A binder for this site on the Arc-like DNA binding domain-containing protein of Lactobacillaceae faces a mixed chemical problem. Short strands display leucine, isoleucine and tyrosine side chains around a positively charged arginine, while the flanking loops offer amides, hydroxyls and exposed backbone. The nonpolar patches must be covered without stranding the polar groups between them.

Target sequence: MAEDKKKFLLRLDQDLYDHLSETAQQKNRSINAHIEHILEESVKGKSFEQRQITGQVVNGKDIDQNTGLVQVRGIYYRYLTSDNSLAEEAAQYAIVDAVGNILTLRKI

Starting nanobody (VHH): QVQLVESGGGVVQPGRSLRLSCAASGFTADIKIMGWYRQAPGKQRELVARIRLDFGRTNYADSVKGRFTISRDNSKNTMYLQMNSLKPEDTAVYYCAAVDYKSLPNPEIHWGQGTQVTVSS

The two are predicted to dock like this:
């Protein structure tokens, strides 16, 4: 009664649920509290980590176009290219956006 | 078990079209990317076209952009490659591939057996 919350059914891919459950446990949060925290950060704007990664440059050799992953400072992210081109090993890319675990890369 | 079976290859004259199909079975929600690769004799296998299943976005190699179209039948586990304005340099074995994100950061890539495309006059 002191606090009303909207309830709805959320259906998630199993791999997304498993990841959220694992990270919630690592932060000592229930799955609901963890999801709410992530949504609050998204509504308020980009996360601190996302703001720090935008503007960095990745070398094309750190992009694995076959798997759709890019490595940035030892961490693997999914990626999109801003022009929908295939990544080129000899090129460089600026990170122009980050939403969750997905980076948008622009060839420079 | 993920299985991919290509079909639709053949011998055609330059300027003609072919449509490749990739029938998939055993897919789980962890399959996030499908693509077409090709390997010409004496060359390394190269990615030709890719579709991201969860985003619907497509990517093409520069050498086929505007001539090839990758697509997927959402009601079936079948991916297509429409190849128009074929050139002799498109001659290769074409492979269907699917990328499985079950074991990140080391995704597994599943391959079909390949189908031959030969473009000659």
């Amino acid at each position: 009664m002191a606090e009303d919350k909207k309830k709805f059914l959320l259906r998630l891919d199993q791999d997304l649920y498993d990841h959220l459950s694992e990270t919630a446990q690592q932060k000592n949060r229930s799955i609901n509290a963890h999801i709410e925290h992530i949504l609050e950060e998204s509504v308020k704007g980009k996360s601190f980590e996302q703001r720090q990664i935008t503007g960095q440059v990745v070398n094309g050799k750190d992009i694995d176009q076959n798997t759709g992953l890019v490595q940035v400072r030892g961490i693997y992210y999914r990626y999109l290219t801003s022009d929908n081109s295939l990544a080129e090993e000899a090129a460089q890319y600026a990170i122009v956006d980050a939403v969750g675990n997905i980076l948008t890369l622009r060839k420079i | 078990q993920v299985q991919l079976v290509e079909s639709g290859g053949g011998v055609v004259q330059p300027g003609r079209s072919l449509r490749l199909s990739c029938a998939a079975s055993g897919f789980t929600a962890d399959i996030k990317i499908m693509g077409w690769y090709r390997q010409a004799p004496g060359k390394q296998r190269e990615l030709v076209a890719r579709i991201r299943l969860d985003f619907g976005r497509t990517n093409y190699a520069d050498s086929v952009k505007g001539r090839f179209t990758i697509s997927r039948d959402n009601s079936k586990n079948t991916m297509y490659l429409q190849m128009n304005s074929l050139k002799p340099e498109d001659t290769a074995v074409y492979y269907c591939a699917a990328v499985d994100y079950k074991s990140l950061p080391n995704p597994e890539i599943h391959w079909g057996q390949g189908t031959q495309v030969t473009v000659s006059s």

Numbering runs sequentially along each chain and follows no antibody scheme. All structures and effects on binding are computed, and none has been tested experimentally.

At the outset, the binder's CDR2 lies along target R78 to N84, CDR3 covers target N66 to L69 and Y76, and framework residues Y37 and L47 meet the target's loops. Each variant is made from the template, the best design so far, and judged against it.

## Variant 1: position 33

I33->H, in CDR1, is predicted to be deleterious and is not kept. The isoleucine only grazes target T67 and G68, yet with histidine the binder cannot be placed reliably. Such slight contacts do not explain the result, although a polar ring may disturb the binder's own packing.

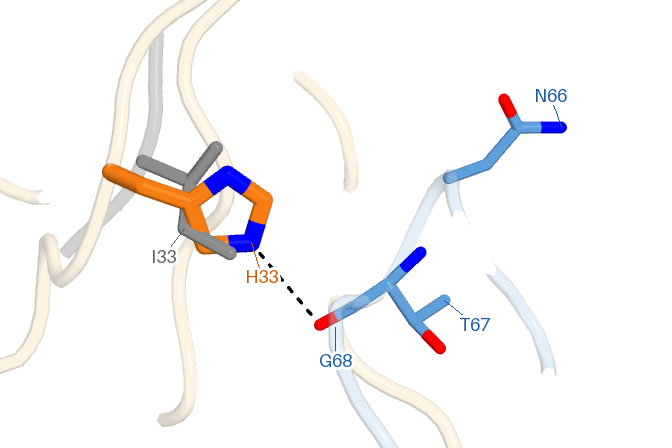
I33->H near target N66, T67 and G68, with the old side chain gray, the new one orange and target residues blue. Only one of the repeated predictions is pictured each time, with dashes for its possible hydrogen bonds; some don't hold up in repeat predictions, and the text doesn't count them.

## Variant 2: position 52

With R52->Q in CDR2, the modelled interface improves, and this variant becomes the template. The arginine hydrogen-bonds to the backbone of target Y79 and rests against L80. Glutamine preserves the L80 contact and bonds instead to target R78. The likely advantage is that a neutral amide can accept a hydrogen bond from the target's arginine, which another positive charge would repel.

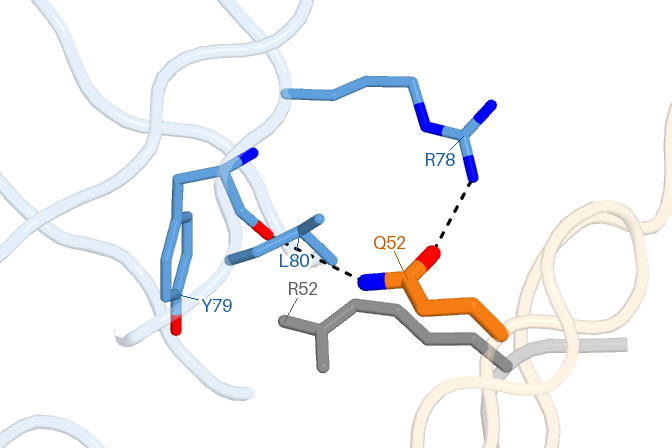
R52->Q beside target R78, Y79 and L80.

## Variant 3: positions 32, 57, 99 and 105

K32->L + R57->M + V99->A + P105->A is predicted to be strongly deleterious, so the template stands. No dependable complex emerges. In the template, binder R57 hydrogen-bonds to target N84 and the T81 backbone, a role methionine cannot fill. The alanines would also offer less surface to target T67 and Y76, while binder K32 has only a glancing contact with target R78 to lose. Blame cannot be assigned individually.

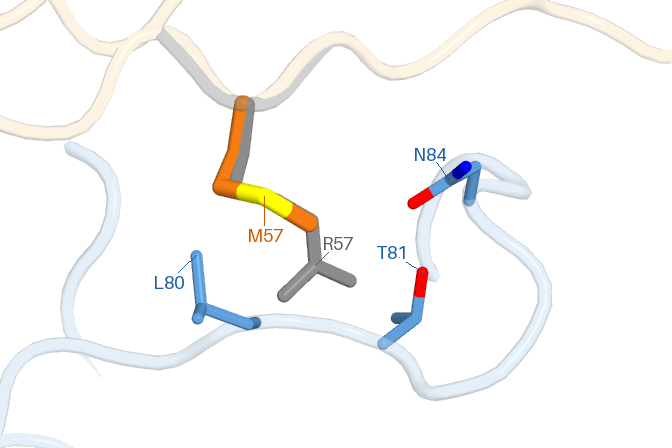
R57->M laid onto the earlier pose, with target L80, T81 and N84.

## Variant 4: positions 54 and 99

The modelled interface deteriorates sharply with D54->Y + V99->T, and the pair is dropped. The binding geometry becomes uncertain. Tyrosine cannot reproduce the salt bridge from CDR2's D54 to target R78, and threonine introduces a hydroxyl where CDR3's V99 presses on target T67. Either change could be costly.

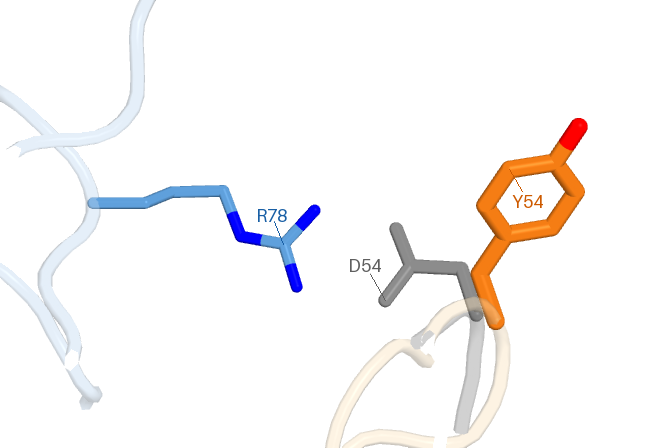
D54->Y superimposed on the earlier pose, with target R78.

## Variant 5: positions 50, 52, 59 and 101

R50->V + Q52->L + N59->I + Y101->D is predicted to be highly deleterious and is discarded. The variant finds no convincing placement. Its aliphatic CDR2 side chains cannot form the template's hydrogen bonds, from R50 to target Y79 and the Q65 backbone, from Q52 to target R78, and from N59 to target T81. CDR3 also loses the ring covering target L69 and R78. These losses plausibly compound one another.

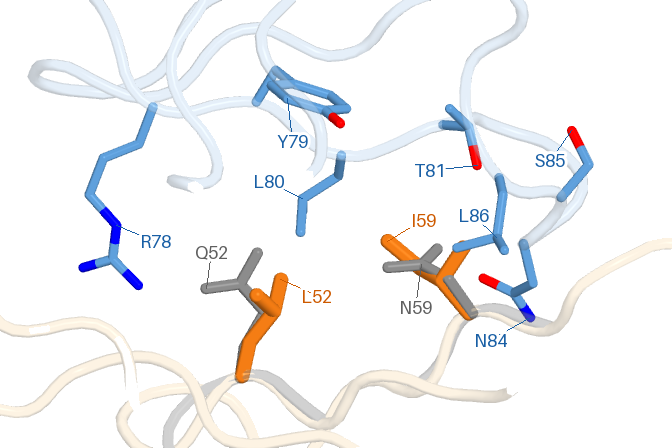
N59->I and Q52->L laid onto the earlier pose, along target R78 to T81 and N84 to L86.

## Variant 6: positions 101 and 109

Y101->D + I109->Y, both in CDR3, makes the modelled interface deteriorate severely, leaving the template unchanged. Binder Y101 ordinarily lies against target L69 and R78 and hydrogen-bonds to the backbone of T67 and G68. Aspartate might attract the arginine, but lacks tyrosine's reach and flat surface. A ring replacing I109 could also crowd target N66. Without a trustworthy structure, both explanations remain tentative.

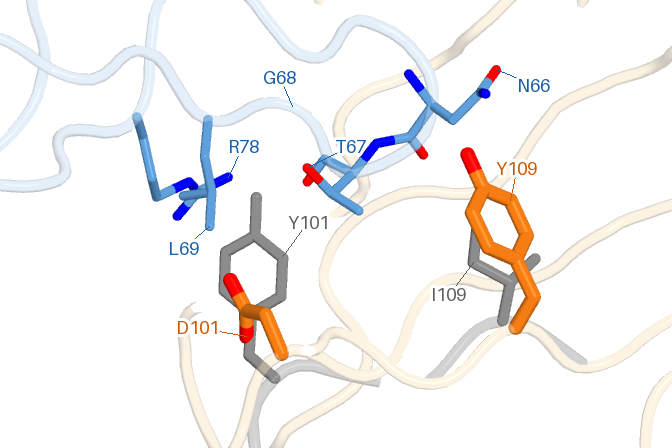
Y101->D and I109->Y overlaid on the earlier pose, with target N66 to L69 and R78.

## Variant 7: positions 54, 57, 59 and 101

A large deleterious effect is predicted for D54->P + R57->N + N59->D + Y101->S, which is set aside. The binder's orientation is unresolved. Proline removes the charge paired with target R78, and serine removes the ring beside that same arginine. The replacements at 57 and 59 alter reach and charge, probably disturbing the bonds to target T81 and the contacts around N84.

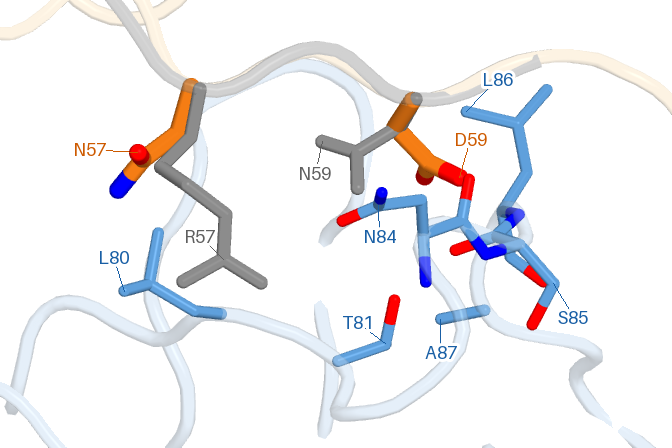
N59->D and R57->N laid onto the earlier pose, with target L80, T81 and N84 to A87.

## Variant 8: position 57

R57->Q is predicted to be neutral, and the template keeps its arginine. Glutamine reproduces this CDR2 residue's hydrogen bonds to target N84 and the T81 backbone, along with its packing against L80. It adds packing on N84, and binder K32 settles against target R78, without net benefit. Positive charge at 57 therefore appears dispensable.

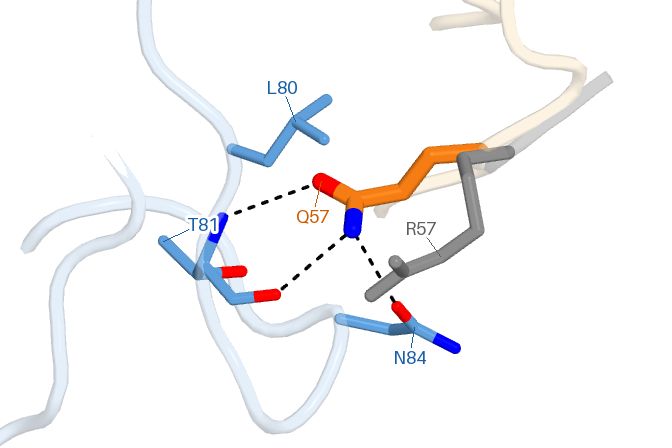
R57->Q with target L80, T81 and N84, the old binder laid onto the new pose.

## Variant 9: positions 55, 57, 105 and 106

F55->L + R57->Q + P105->S + N106->D is predicted to be beneficial, and all four replacements enter the template. In CDR2, L55 touches target L80 and I102, where the preceding template's phenylalanine reaches only I102. Q57 again keeps the hydrogen bonds and adds packing on target N84. In CDR3, S105 stays against target Y76, and D106 makes no lasting contact.

Elsewhere, binder K32 meets target R78, and binder Y101 and I109 close onto target T67, though Y101 gives up its bond to the target G68 backbone. Closer packing may underlie the gain, but this variant alone credits no single replacement.

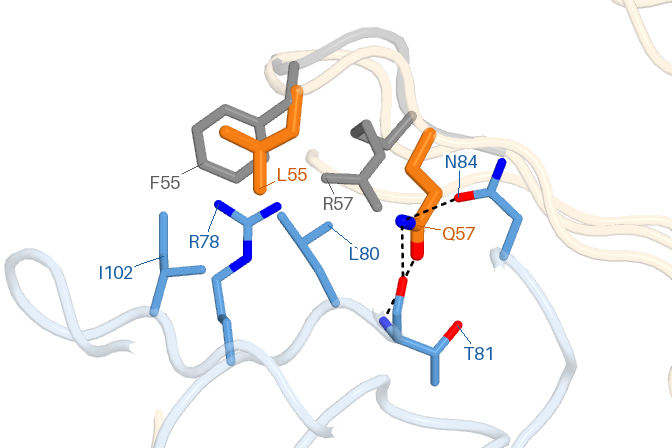
R57->Q and F55->L among target R78, L80, T81, N84 and I102.

## Variant 10: positions 32, 50, 59 and 107

Under K32->Y + R50->E + N59->H + P107->Y, the modelled interface deteriorates greatly, and nothing is carried forward. No reliable arrangement is found. Glutamate reverses the charge at 50 and cannot donate hydrogen bonds as arginine does to target Y79 and the Q65 backbone. The new rings may also fit poorly where K32 meets target R78, N59 follows target N84 to L86, and P107 sits on target T67 and L69.

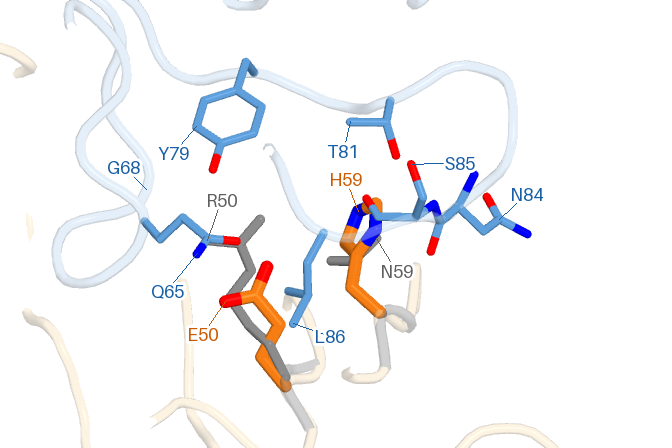
N59->H and R50->E overlaid on the earlier pose, with target residues including Q65, Y79 and N84 to L86.

## Variant 11: position 29

The CDR1 replacement A29->S is predicted to be neutral and is not adopted. Neither side chain engages the target steadily, so the added hydroxyl presumably has nothing to recognize. Binder L104 picks up contact with target Y76, to no evident advantage.

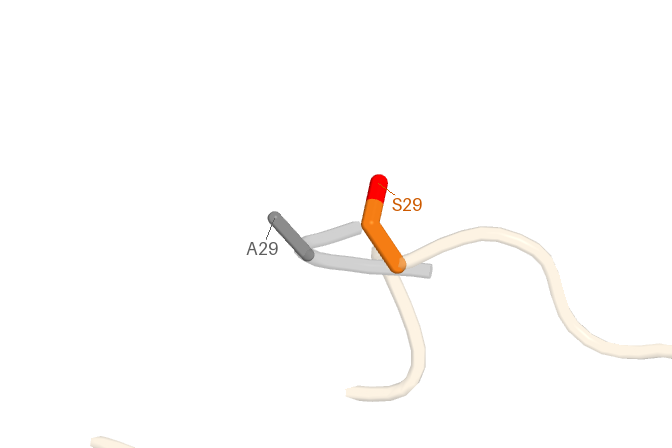
A29->S, with no target residue close enough to be drawn.

## Variant 12: position 57

With Q57->V the modelled interface deteriorates, so glutamine stays. Valine still touches target L80, but forfeits the packing on N84 and the hydrogen bonds to N84 and the T81 backbone. Nonpolar contact alone seems insufficient here, where a longer, polar side chain can reach the adjoining loop.

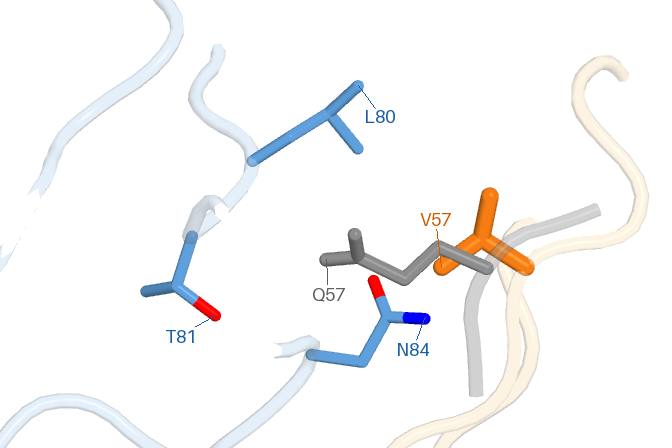
Q57->V beside target L80, T81 and N84.

## Variant 13: positions 54 and 107

D54->E + P107->L is predicted to be strongly deleterious and is rejected. Local contacts survive: glutamate pairs with target R78, and leucine lies on target T67 and L69. The losses occur nearby, as binder Q52 releases its bond to target R78, Y101 leaves target T67, and S105 leaves target Y76. A longer acid, or a bulkier residue lacking proline's backbone constraint, may displace its neighbours.

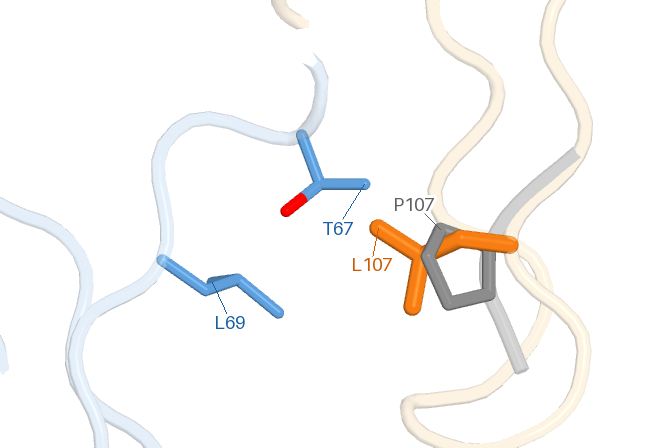
P107->L with target T67 and L69, the old binder laid onto the new pose.

## Variant 14: position 57

The reversion Q57->R is predicted to be deleterious, and the template is retained. Arginine keeps the hydrogen bonds to target T81 and N84 and the contact with L80, losing only the packing on N84. Since the opposite exchange is neutral in variant 8, glutamine's advantage apparently depends on the replacements that accompany it in variant 9.

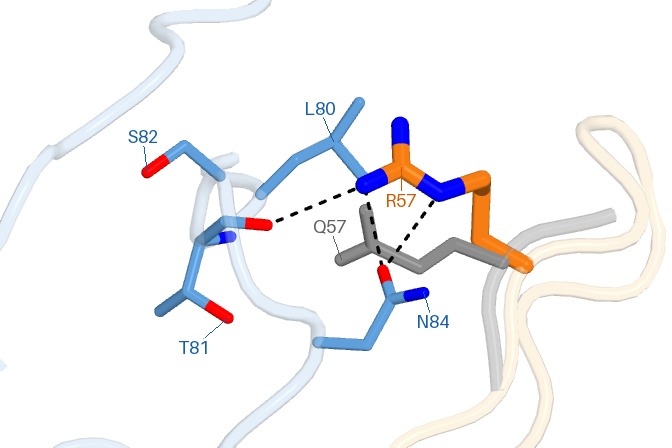
Q57->R with target L80, T81, S82 and N84, the old binder laid onto the new pose.

## Variant 15: position 104

L104->V, in CDR3, leaves the modelled interface about as good as before, and leucine remains. Valine gives up contact with target N101 and merely brushes L69 and Y76, while binder Y101 loses its packing on target T67. These particular contacts seem to contribute little.

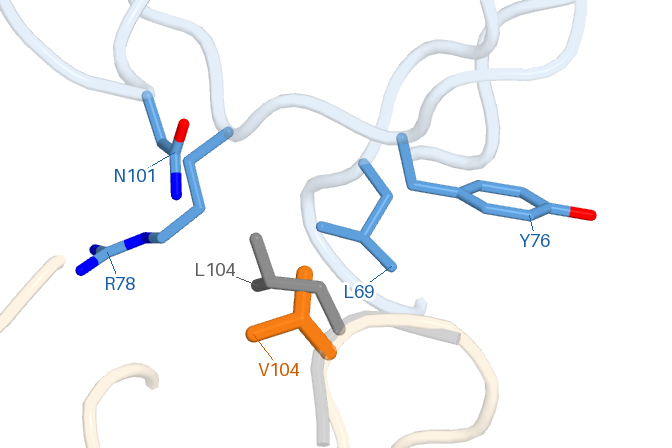
L104->V near target L69, Y76, R78 and N101.

## Variant 16: positions 30, 32, 57 and 108

D30->S + K32->N + Q57->R + E108->D causes a steep deterioration of the modelled interface and is not kept. The shorter N32 scarcely reaches target R78, against which lysine packs, and R57 again loses packing on target N84. Binder positions 30 and 108 have no persistent contact before or after. Variant 14 suggests that the arginine contributes, but the contacts do not explain so large a decline.

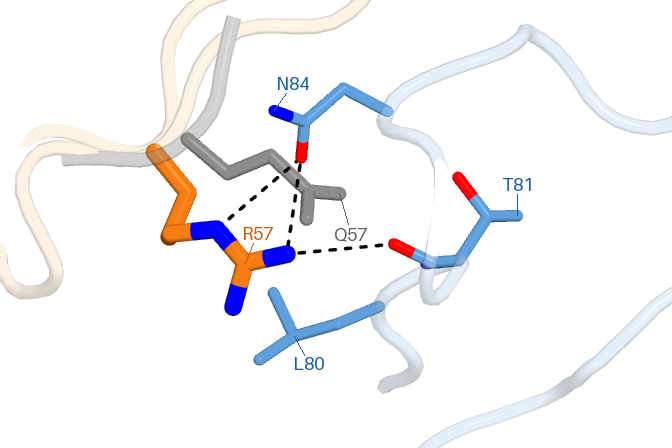
Q57->R beside target L80, T81 and N84.

## Variant 17: positions 104 and 105

The prediction for L104->Y + S105->N is neutral, so the template is unaltered. Tyrosine trades leucine's contact with target N101 for a spread across L69, Y76 and R78, and asparagine touches target Y76 as serine does. Binder N59 meanwhile loses packing on target N84. This stretch of CDR3 appears to tolerate extra bulk without profiting from it.

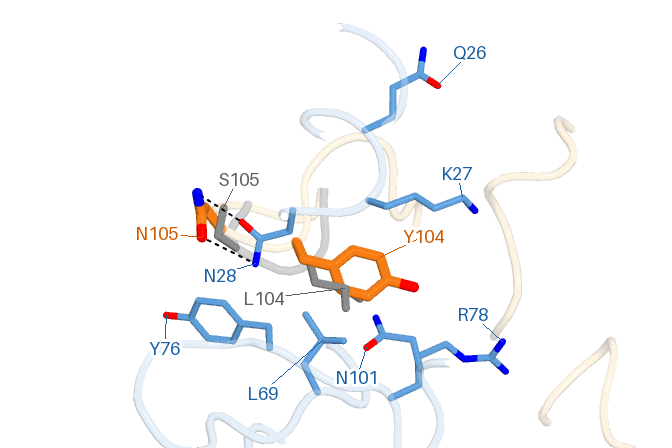
L104->Y and S105->N with target residues including L69, Y76, R78 and N101, the old binder laid onto the new pose.

## Variant 18: positions 58 and 100

T58->I + D100->I is predicted to be beneficial and supplies the new template. Position 58, in CDR2, only skims target N84 with either side chain, and position 100, in CDR3, has no steady contact. Binder L104 gains packing on target Y76, while K32 and N59 lose theirs on target R78 and N84, respectively. These shifts offer no clear explanation; one or both isoleucines may act indirectly, through loop conformation.

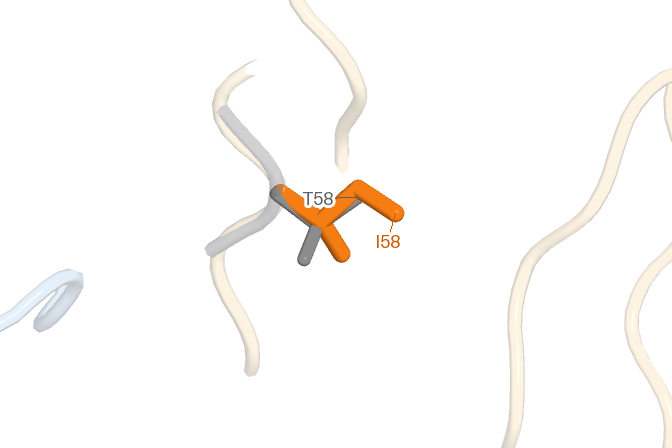
T58->I, with no target residue near enough to be drawn.

## Variant 19: positions 33 and 107

With I33->F + P107->L, the modelled interface deteriorates severely, and the template stands. Phenylalanine makes firmer contact with target G68, and binder R50 gains packing on target Y79 and L86. However, L107 retains target T67 but loses L69, and binder V99, Y101 and S105 part from target T67, L69 and Y76, respectively. CDR3 seems to be unseated. Variant 13 shares the leucine and a similar loosening, although neither variant isolates it.

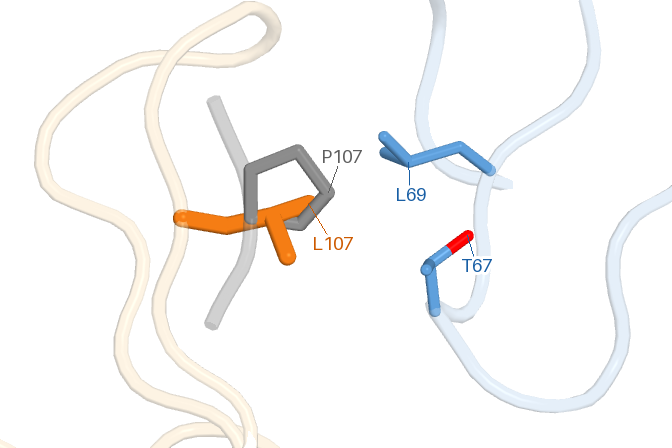
P107->L beside target T67 and L69.

## The resulting design

The best design overall is variant 18, whose confidently modelled interface is predicted to be far better than the starting one. It carries R52->Q + F55->L + R57->Q + T58->I + D100->I + P105->S + N106->D.

Final sequence: QVQLVESGGGVVQPGRSLRLSCAASGFTADIKIMGWYRQAPGKQRELVARIQLDLGQINYADSVKGRFTISRDNSKNTMYLQMNSLKPEDTAVYYCAAVIYKSLSDPEIHWGQGTQVTVSS

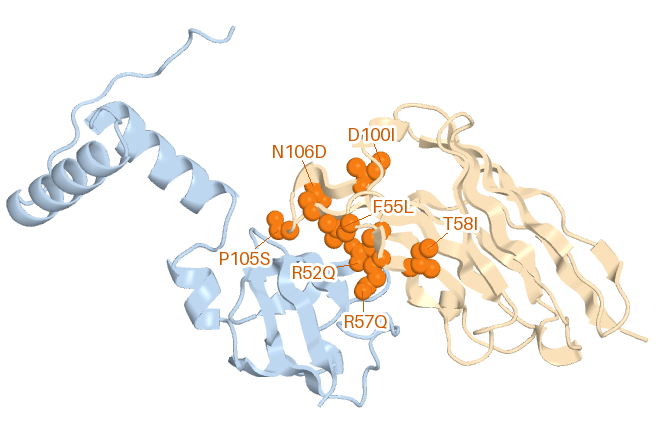
The whole final complex, with the target pale blue, the binder pale orange and side chains that differ from the start as orange spheres.

The predictions favor a binder that surrounds target R78 with complementary chemistry: a short acid at 54, a neutral amide at 52 and a tyrosine at 101. In the final model, Q52 also bonds to the target Y79 backbone, and L55 covers target R78, L80 and I102. The polar margin is best served by hydrogen-bonding side chains, with Q57 reaching target T81 and N84, N59 the backbone of target N84 and S85, and R50 target Q65 and Y79. Single replacements support the preferences at 52 and 57; the others rest on contacts and combined changes.

Over target N66 to L69, the models favor close packing by binder V99, Y101, P107 and I109, beside a hydrogen bond to N66 from framework Y37, which is never varied. Isoleucine is favored at 33, and jointly at 58 and 100, despite little direct contact, while 29, 104 and 105 allow some latitude. The changes to avoid, on these predictions, are arginine at 52, nonpolar substitutes for CDR2's hydrogen-bonding residues, loss of the acid at 54 or the ring at 101, and rings or added bulk at 33 and 107.